The target is the Activator of Hsp90 ATPase-like protein from Actinomycetes, possibly a single domain of it.

Target sequence: MSEVGRTQDVGYEVGVSKTFDATLDRVWQHLVSPAGFGTWVGAGARLPSGRGEQYQADDGTTGELRSLHTGDRIRATCRPPGWTHDTTIQLTVRPAAGDRTTVRLHQEWLADAHEREQQREHWRAVMARLEQDLSIPTTE

Starting nanobody, numbered sequentially along the chain: DVQLQASGGGSVQAGGSLRLSCVASQNLSDSWRVGWYRQVPGSQRERVALIGSGVTIYAGSVEGRFTISRDNAKNSIYLQMNNLKPEDSAVYYCRADYDDDYWGQGTQVTVSS

Predicted complex (target, then binder):
Amino acid sequence: MSEVGRTQDVGYEVGVSKTFDATLDRVWQHLVSPAGFGTWVGAGARLPSGRGEQYQADDGTTGELRSLHTGDRIRATCRPPGWTHDTTIQLTVRPAAGDRTTVRLHQEWLADAHEREQQREHWRAVMARLEQDLSIPTTE
Amino acid sequence: DVQLQASGGGSVQAGGSLRLSCVASQNLSDSWRVGWYRQVPGSQRERVALIGSGVTIYAGSVEGRFTISRDNAKNSIYLQMNNLKPEDSAVYYCRADYDDDYWGQGTQVTVSS
């Protein structure tokens, strides 16, 4: 049966972005810090010291650092808990107007639309948590 | 940096076969994710097939007709395309993913009805 007239399946990827009211240097320092990395990758995870080294979060998320370009981007694999395959995530920072910073998270190697929607929700929650870290002063 | 050289495209009648090849400038171990994408002018690039880390994924429109494979000893990635249809006409790009995204220059496939 022909697939005439259907929108082409472009694959299963997620892109989530948010612009933070913080400088690029401040955003980057947070993202690579133990606290920040734990926020976006998973609690208990720490940025590995070198390419090819692995990380593990308390919830069972695992991955491997593939590249890190200071002030620019981080690429790693990511296997969420219970999954039987890896994905690739890349987090990128870019300057935005008014000394703000846009952070984009891109994820590929998702197997189907269910995984895509699950991860979209997850990364949106991560972005909100990062905003709390960066935009709202600590009142402790 | 990794360079990818795609080849094997051409013109073929519907129902025919083609085999695309992509040679990498360095060894691509099984930890690399590699694949083929295709693009028709004016459209988004579409994932056709991916292989890596023990997983092989095909676009629904090509499943059963296309087979992706790799030969790490030859630094090569292949796409065997059988039972070709006019809607398979596109520029086909190979991709390798590890520390960055690497793309081949593309090879044209044209399928006549």

All structures and binding effects described here are computed predictions, and none has been measured.

## Mutant 1: Arg33 to Lys

Arg33, in the binder's CDR1 loop, hydrogen bonds to the target's Thr88, rests against its Trp109 and lies near its like-charged Arg66. Our calculations indicate that changing Arg33 to Lys favors complex formation.

Lysine keeps those neighbors, adds a salt bridge to target Asp86 and packs against Asp86 and Thr87. Its more compact charged tip probably fits better beside the aspartate. This mutant becomes the parent, the design on which further mutations are made and against which they are judged.

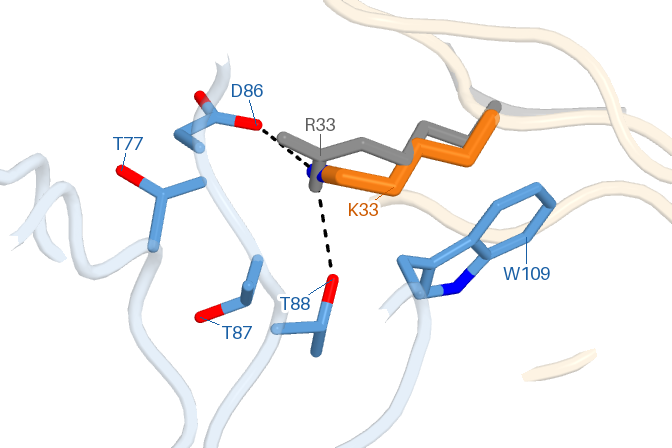
Arg33 to Lys near target Asp86, Thr87, Thr88 and Trp109, with the old side chain gray, the new one orange and target residues blue. Only one of the repeated predictions is pictured each time, with dashes for its possible hydrogen bonds; the description keeps to bonds found in a majority of the models.

## Mutant 2: Ser31 to Tyr

Ser31 in CDR1 only grazes the target's Arg66. Introduced into this binder, Ser31 to Tyr is a predicted setback for binding.

The tyrosine makes the same marginal contact, so it seems to add bulk without finding a partner. The parent keeps Ser31.

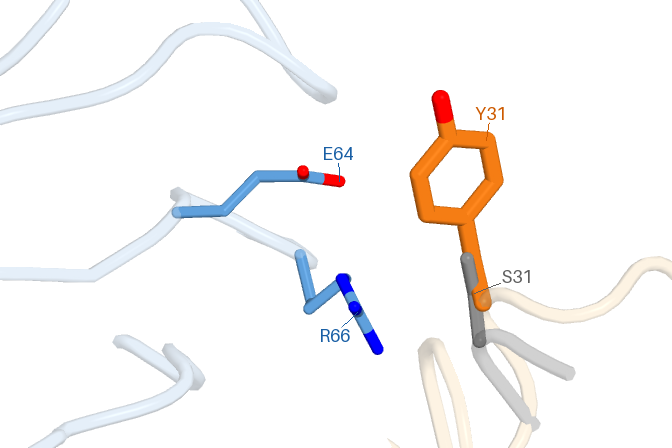
Ser31 to Tyr, with target Glu64 and Arg66.

## Mutant 3: Asp101 to Asn

Asp101 in CDR3 forms a salt bridge with the target's Arg75. The short version of the prediction for Asp101 to Asn: likely better binding.

The neutral amide hydrogen bonds to both Arg75 and Glu108 on the target. An amide can donate as well as accept hydrogen bonds, which may suit a spot between opposite charges better than an acid does. The gain comes even though binder Asp97 now lies near the like-charged Glu108. Asn101 joins Lys33 in the parent.

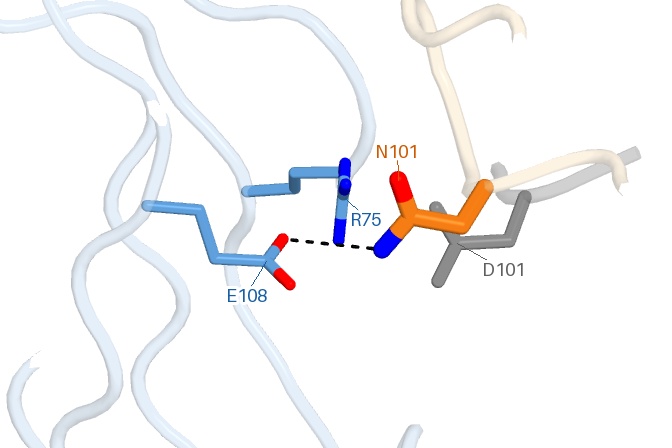
Asp101 to Asn, with target Arg75 and Glu108.

## Mutant 4: Tyr98 to Val

Tyr98 in CDR3 hydrogen bonds to the target's Glu64 and lies against its Arg66. For the Tyr98 to Val variant, the modelled strength of binding shrinks sharply.

Both side-chain contacts disappear, and the position makes only a backbone hydrogen bond to Arg66. Valine has no hydroxyl and is probably too short to cover the arginine as a ring does. Tyr98 stays.

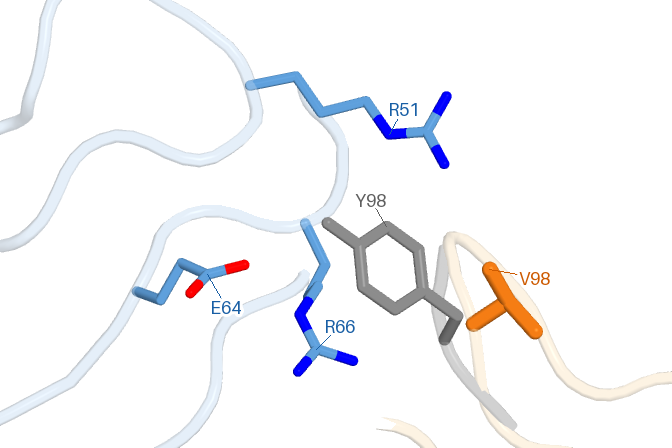
Tyr98 to Val, with target Arg51, Glu64 and Arg66.

## Mutant 5: Tyr98 to Lys

The same tyrosine, partner to target Glu64 and Arg66, now gives way to a long, positive side chain. Introducing Tyr98 to Lys is expected to lower binding greatly.

Lysine still lies along Arg66 but makes no bond to Glu64, and binder Arg47 moves from target Tyr12 to Gly11. The lost hydrogen bond and a positive charge beside an arginine are plausible costs. The parent is unchanged.

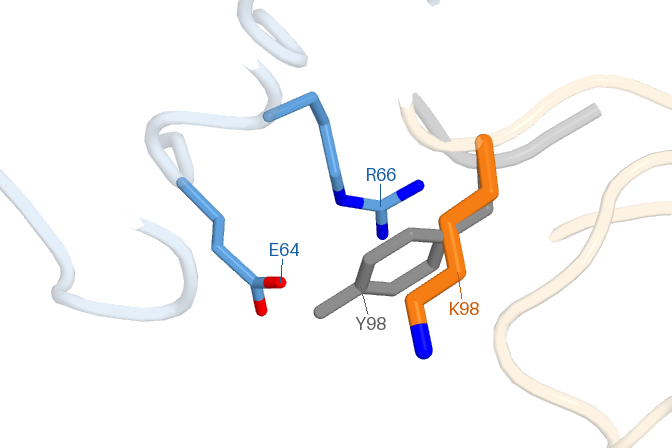
Tyr98 to Lys, with target Glu64 and Arg66.

## Mutant 6: Gly35 to Tyr

Gly35 in CDR1 has only a faint contact with the target's Trp109. Our calculations indicate that Gly35 to Tyr strongly disfavors complex formation.

The tyrosine packs against Trp109 and hydrogen bonds to it, but the whole binder shifts. Binder Arg47 and Asp100 gain salt bridges to target Glu13 and Arg73, respectively, and binder Ile57 meets target Val10. Meanwhile, binder Lys33 loses its hold on target Asp86 and Thr87. The original arrangement apparently has no room for the ring, and the new contacts do not compensate. Gly35 is retained.

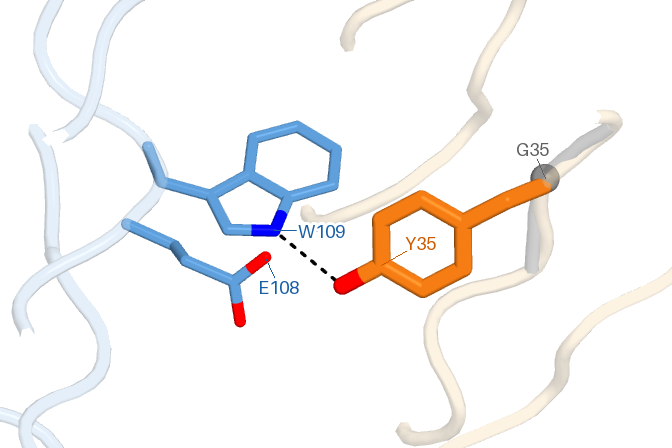
Gly35 to Tyr near target Glu108 and Trp109, with the old binder laid onto the new pose.

## Mutant 7: Tyr98 to Thr

Threonine offers a hydroxyl on a much shorter side chain than Tyr98, which reaches target Glu64 and Arg66. Introduced into this binder, Tyr98 to Thr is a major setback for predicted binding.

The binder can no longer be placed reliably on the target, so there are no new contacts to read. A hydroxyl alone seems unable to stand in for tyrosine, and the mutation is dropped.

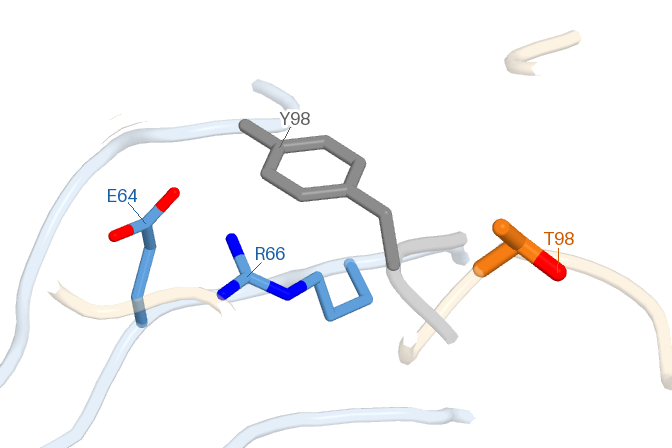
Tyr98 to Thr, with target Glu64 and Arg66.

## Mutant 8: Asp99 to Phe

Asp99 in CDR3 makes a backbone hydrogen bond to the target's Ser67. The short version for Asp99 to Phe: binding is predicted to be worse.

The backbone bond survives, and the ring settles against target Arg51. That arginine forms a salt bridge with Asp99 in the starting design, so a negative charge may serve this region better than added packing. The parent keeps Asp99.

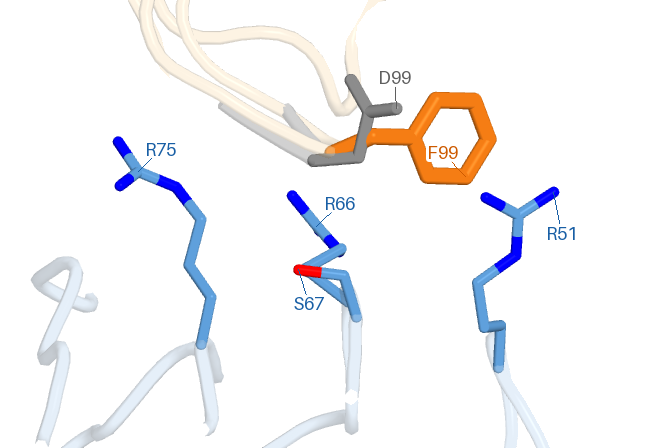
Asp99 to Phe, with target Arg51, Arg66, Ser67 and Arg75.

## Mutant 9: Tyr98 to Ser

A small, polar serine replaces the tyrosine that bonds to target Glu64 and leans on target Arg66. For the Tyr98 to Ser variant, the computed strength of binding falls steeply.

No dependable bound arrangement emerges. Together with valine, lysine and threonine, this suggests that the site needs tyrosine's combination of a flat ring and a far-reaching hydroxyl, though these mutants do not separate the two features. Tyr98 remains.

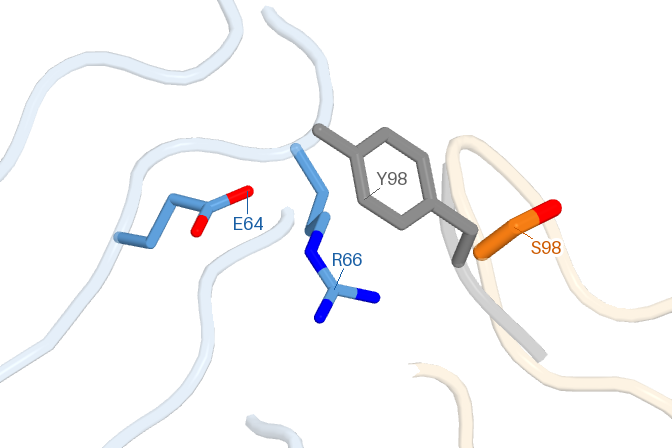
Tyr98 to Ser, with target Glu64 and Arg66.

## Mutant 10: Lys33 to Phe

Binder Lys33 forms a salt bridge with target Asp86 and hydrogen bonds to target Thr88. It also packs against the target's Asp86, Thr87 and Trp109, close to its Arg66. Introducing Lys33 to Phe is predicted to lower binding.

The ring preserves the packing and extends it to target Thr77 and Thr88, while binder Ser53 comes against Asp86. The salt bridge and hydrogen bond are gone, however, and probably matter more than extra packing or relief from Arg66's charge. Lys33 stays.

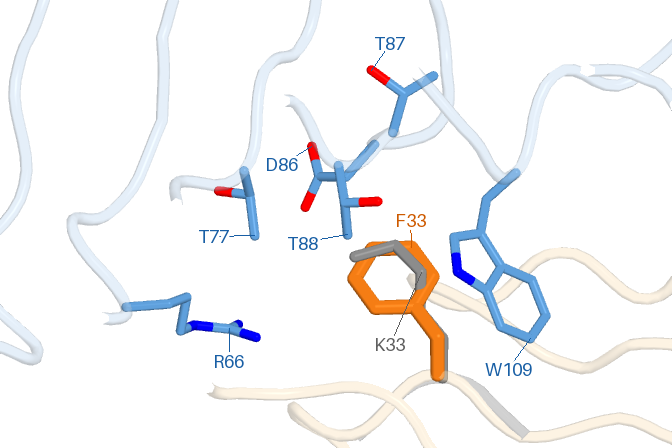
Lys33 to Phe, with target Arg66, Thr77, Asp86, Thr87, Thr88 and Trp109.

## Mutant 11: Ser31 to Trp

Binder Ser31, which just brushes target Arg66, is exchanged for the largest side chain. Our calculations indicate that Ser31 to Trp heavily disfavors complex formation.

Tryptophan only skims target Glu64 and Arg66, and these contacts do not explain so large a loss. As with tyrosine, a bulky ring may sit poorly in this part of CDR1. The parent stands.

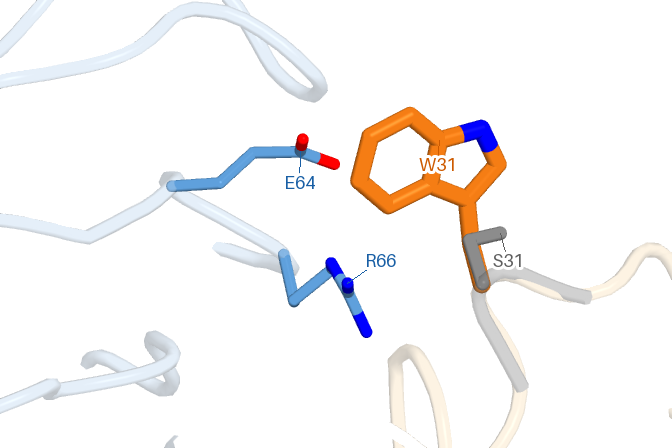
Ser31 to Trp, with target Glu64 and Arg66.

## Mutant 12: Asp97 to Leu

Asp97 in CDR3 forms a salt bridge with target Arg75, and both packs against and hydrogen bonds to target Thr88 and Trp109. It also lies near the target's negative Glu108. Introduced into this binder, Asp97 to Leu is a severe setback for modelled binding.

Leucine touches Thr88, Glu108 and Trp109 but makes none of the polar bonds. Binder Asp99 and Asp100 take up Arg75, while binder Arg47 loses its bonds to the backbone of target Leu110 and Ala111, and binder Arg95 leaves Trp109. The aspartate appears to organize contacts well beyond its own, and it is retained.

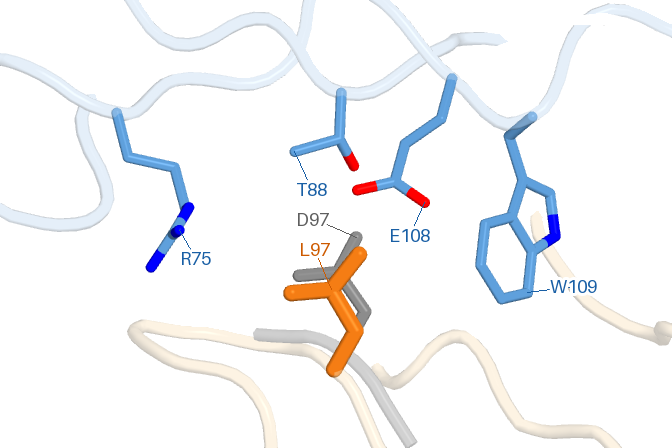
Asp97 to Leu, with target Arg75, Thr88, Glu108 and Trp109.

## Mutant 13: Gly52 to Asn

Gly52 in CDR2 has no consistent contact with the target. The short version of the prediction for Gly52 to Asn: likely better binding.

Asparagine hydrogen bonds to the backbone of target Asp86, and neighboring binder Ser53 now does too, although binder Val55 parts from target His85. These bonds plausibly fasten CDR2 to the loop that binder Lys33 already holds. Asn52 is carried forward with Lys33 and Asn101.

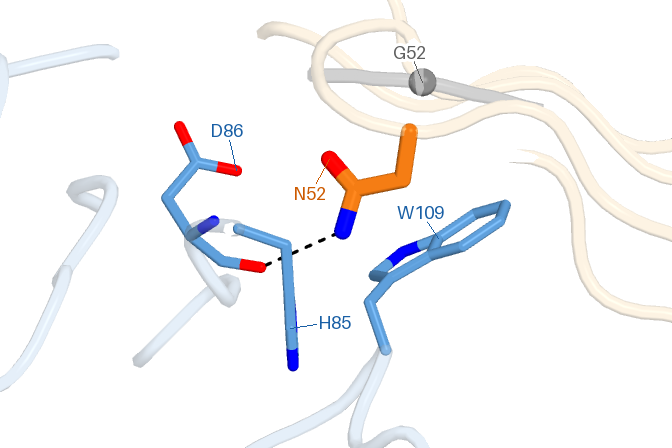
Gly52 to Asn, with target His85, Asp86 and Trp109.

## Mutant 14: Asp97 to Leu, with Asn52

In the new parent, Asp97 still pairs with target Arg75 and hydrogen bonds to target Thr88 and Trp109. For this Asp97 to Leu variant, the predicted strength of binding shrinks drastically.

This time the complex has no well-defined arrangement. The added CDR2 bonds apparently cannot make up for losing the aspartate, so the mutation is discarded.

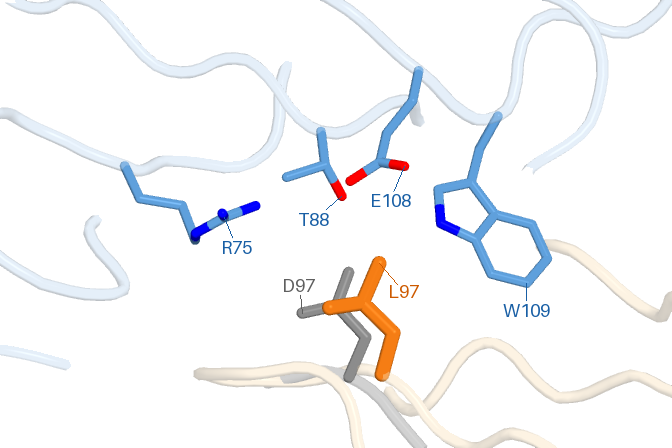
Asp97 to Leu, alongside target Arg75, Thr88, Glu108 and Trp109.

## Mutant 15: Asp97 to Val

Valine is a nonpolar residue close in size to Asp97, the binder's link to target Arg75, Thr88 and Trp109. Introducing Asp97 to Val is expected to lower binding by a wide margin.

The predicted placement is too uncertain to yield contacts. Similar size is probably of little use without the carboxylate's charge and hydrogen bond acceptors. Asp97 stays.

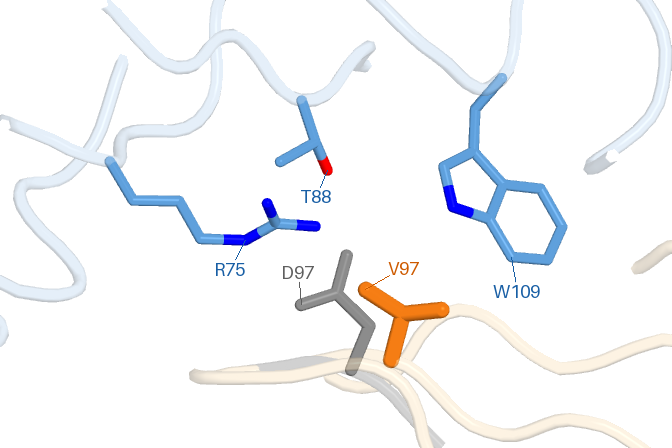
Asp97 to Val, with target Arg75, Thr88 and Trp109.

## Mutant 16: Asp97 to Tyr

Tyrosine brings a ring and a hydroxyl to the spot where binder Asp97 bonds with target Arg75, Thr88 and Trp109. Our calculations indicate that Asp97 to Tyr strongly disfavors complex formation.

Again no trustworthy complex results. Leucine, valine and tyrosine differ in shape but all lack the carboxylate, making its loss the simplest shared explanation. The parent is unchanged.

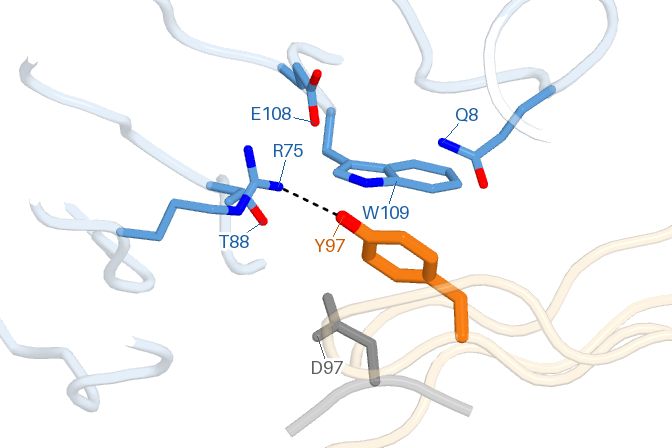
Asp97 to Tyr, with target Gln8, Arg75, Thr88, Glu108 and Trp109.

## Mutant 17: Asn52 to His

Binder Asn52 hydrogen bonds to the backbone of target Asp86. Introduced into this binder, Asn52 to His is a computed setback for binding.

Histidine bonds to the backbone of target Trp109 instead and nestles against target His85 and Trp109, while binder Tyr98 gains a backbone hydrogen bond to target Arg66. The link to Asp86 may be worth more than these replacements. Asn52 is kept.

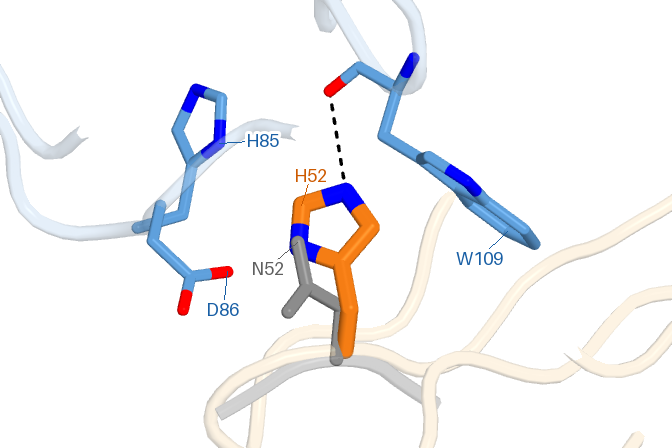
Asn52 to His, with target His85, Asp86 and Trp109.

## Mutant 18: Leu50 to Arg

Leu50 in CDR2 sits against the target's Trp109. The short version for Leu50 to Arg: worse binding is expected.

Arginine still contacts Trp109 and adds a hydrogen bond to its backbone, so the contacts alone do not explain the result. One possibility is that drawing a charged group out of water costs more than the bond returns. Leu50 remains.

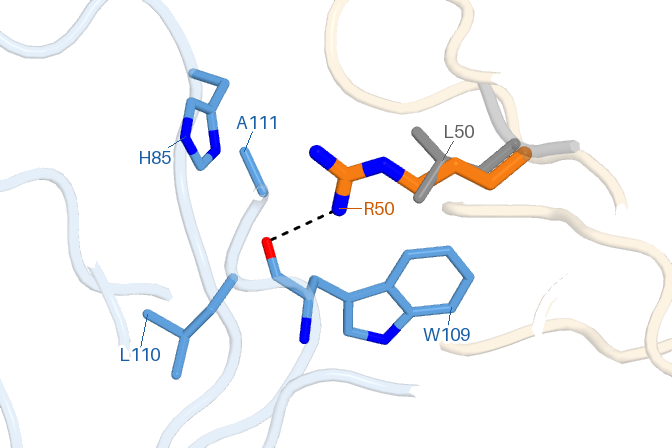
Leu50 to Arg, with target His85, Trp109, Leu110 and Ala111.

## The final design

The best design combines Arg33 to Lys, Gly52 to Asn and Asp101 to Asn, and is predicted to bind far better than the starting nanobody, with a confidently modelled interface.

Final sequence: DVQLQASGGGSVQAGGSLRLSCVASQNLSDSWKVGWYRQVPGSQRERVALINSGVTIYAGSVEGRFTISRDNAKNSIYLQMNNLKPEDSAVYYCRADYDDNYWGQGTQVTVSS

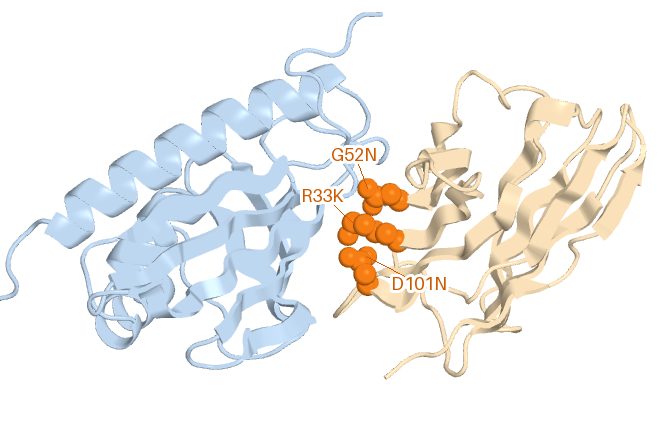
The whole final complex, with the target pale blue, the binder pale orange and the side chains that differ from the start as orange spheres.

## What this target wants

The predictions favor an interface anchored by CDR3. Binder position 97 needs an aspartate to engage target Arg75, Thr88 and Trp109, and position 98 needs a tyrosine to span target Glu64 and Arg66. Every replacement tried at either site causes a large predicted loss. Nearby, aspartate is preferred to phenylalanine at 99, whereas 101 does better as a neutral amide, which in the final design bonds to target Glu108. Binder Arg95 forms a salt bridge with that same glutamate, though no mutant tests its importance.

Around the target's Asp86, the predictions favor well-placed polar groups: lysine at binder position 33 for the carboxylate, and asparagine at 52 for the backbone. Against target Trp109, they prefer nonpolar leucine to arginine at binder position 50.

They argue against large rings at binder positions 31 and 35, and against trading a salt bridge or hydrogen bond for extra packing at 33, 52 or 97. On this largely polar surface, the favored side chain is the one whose charge, reach and hydrogen bonding match its partner, even when another would touch more of the target.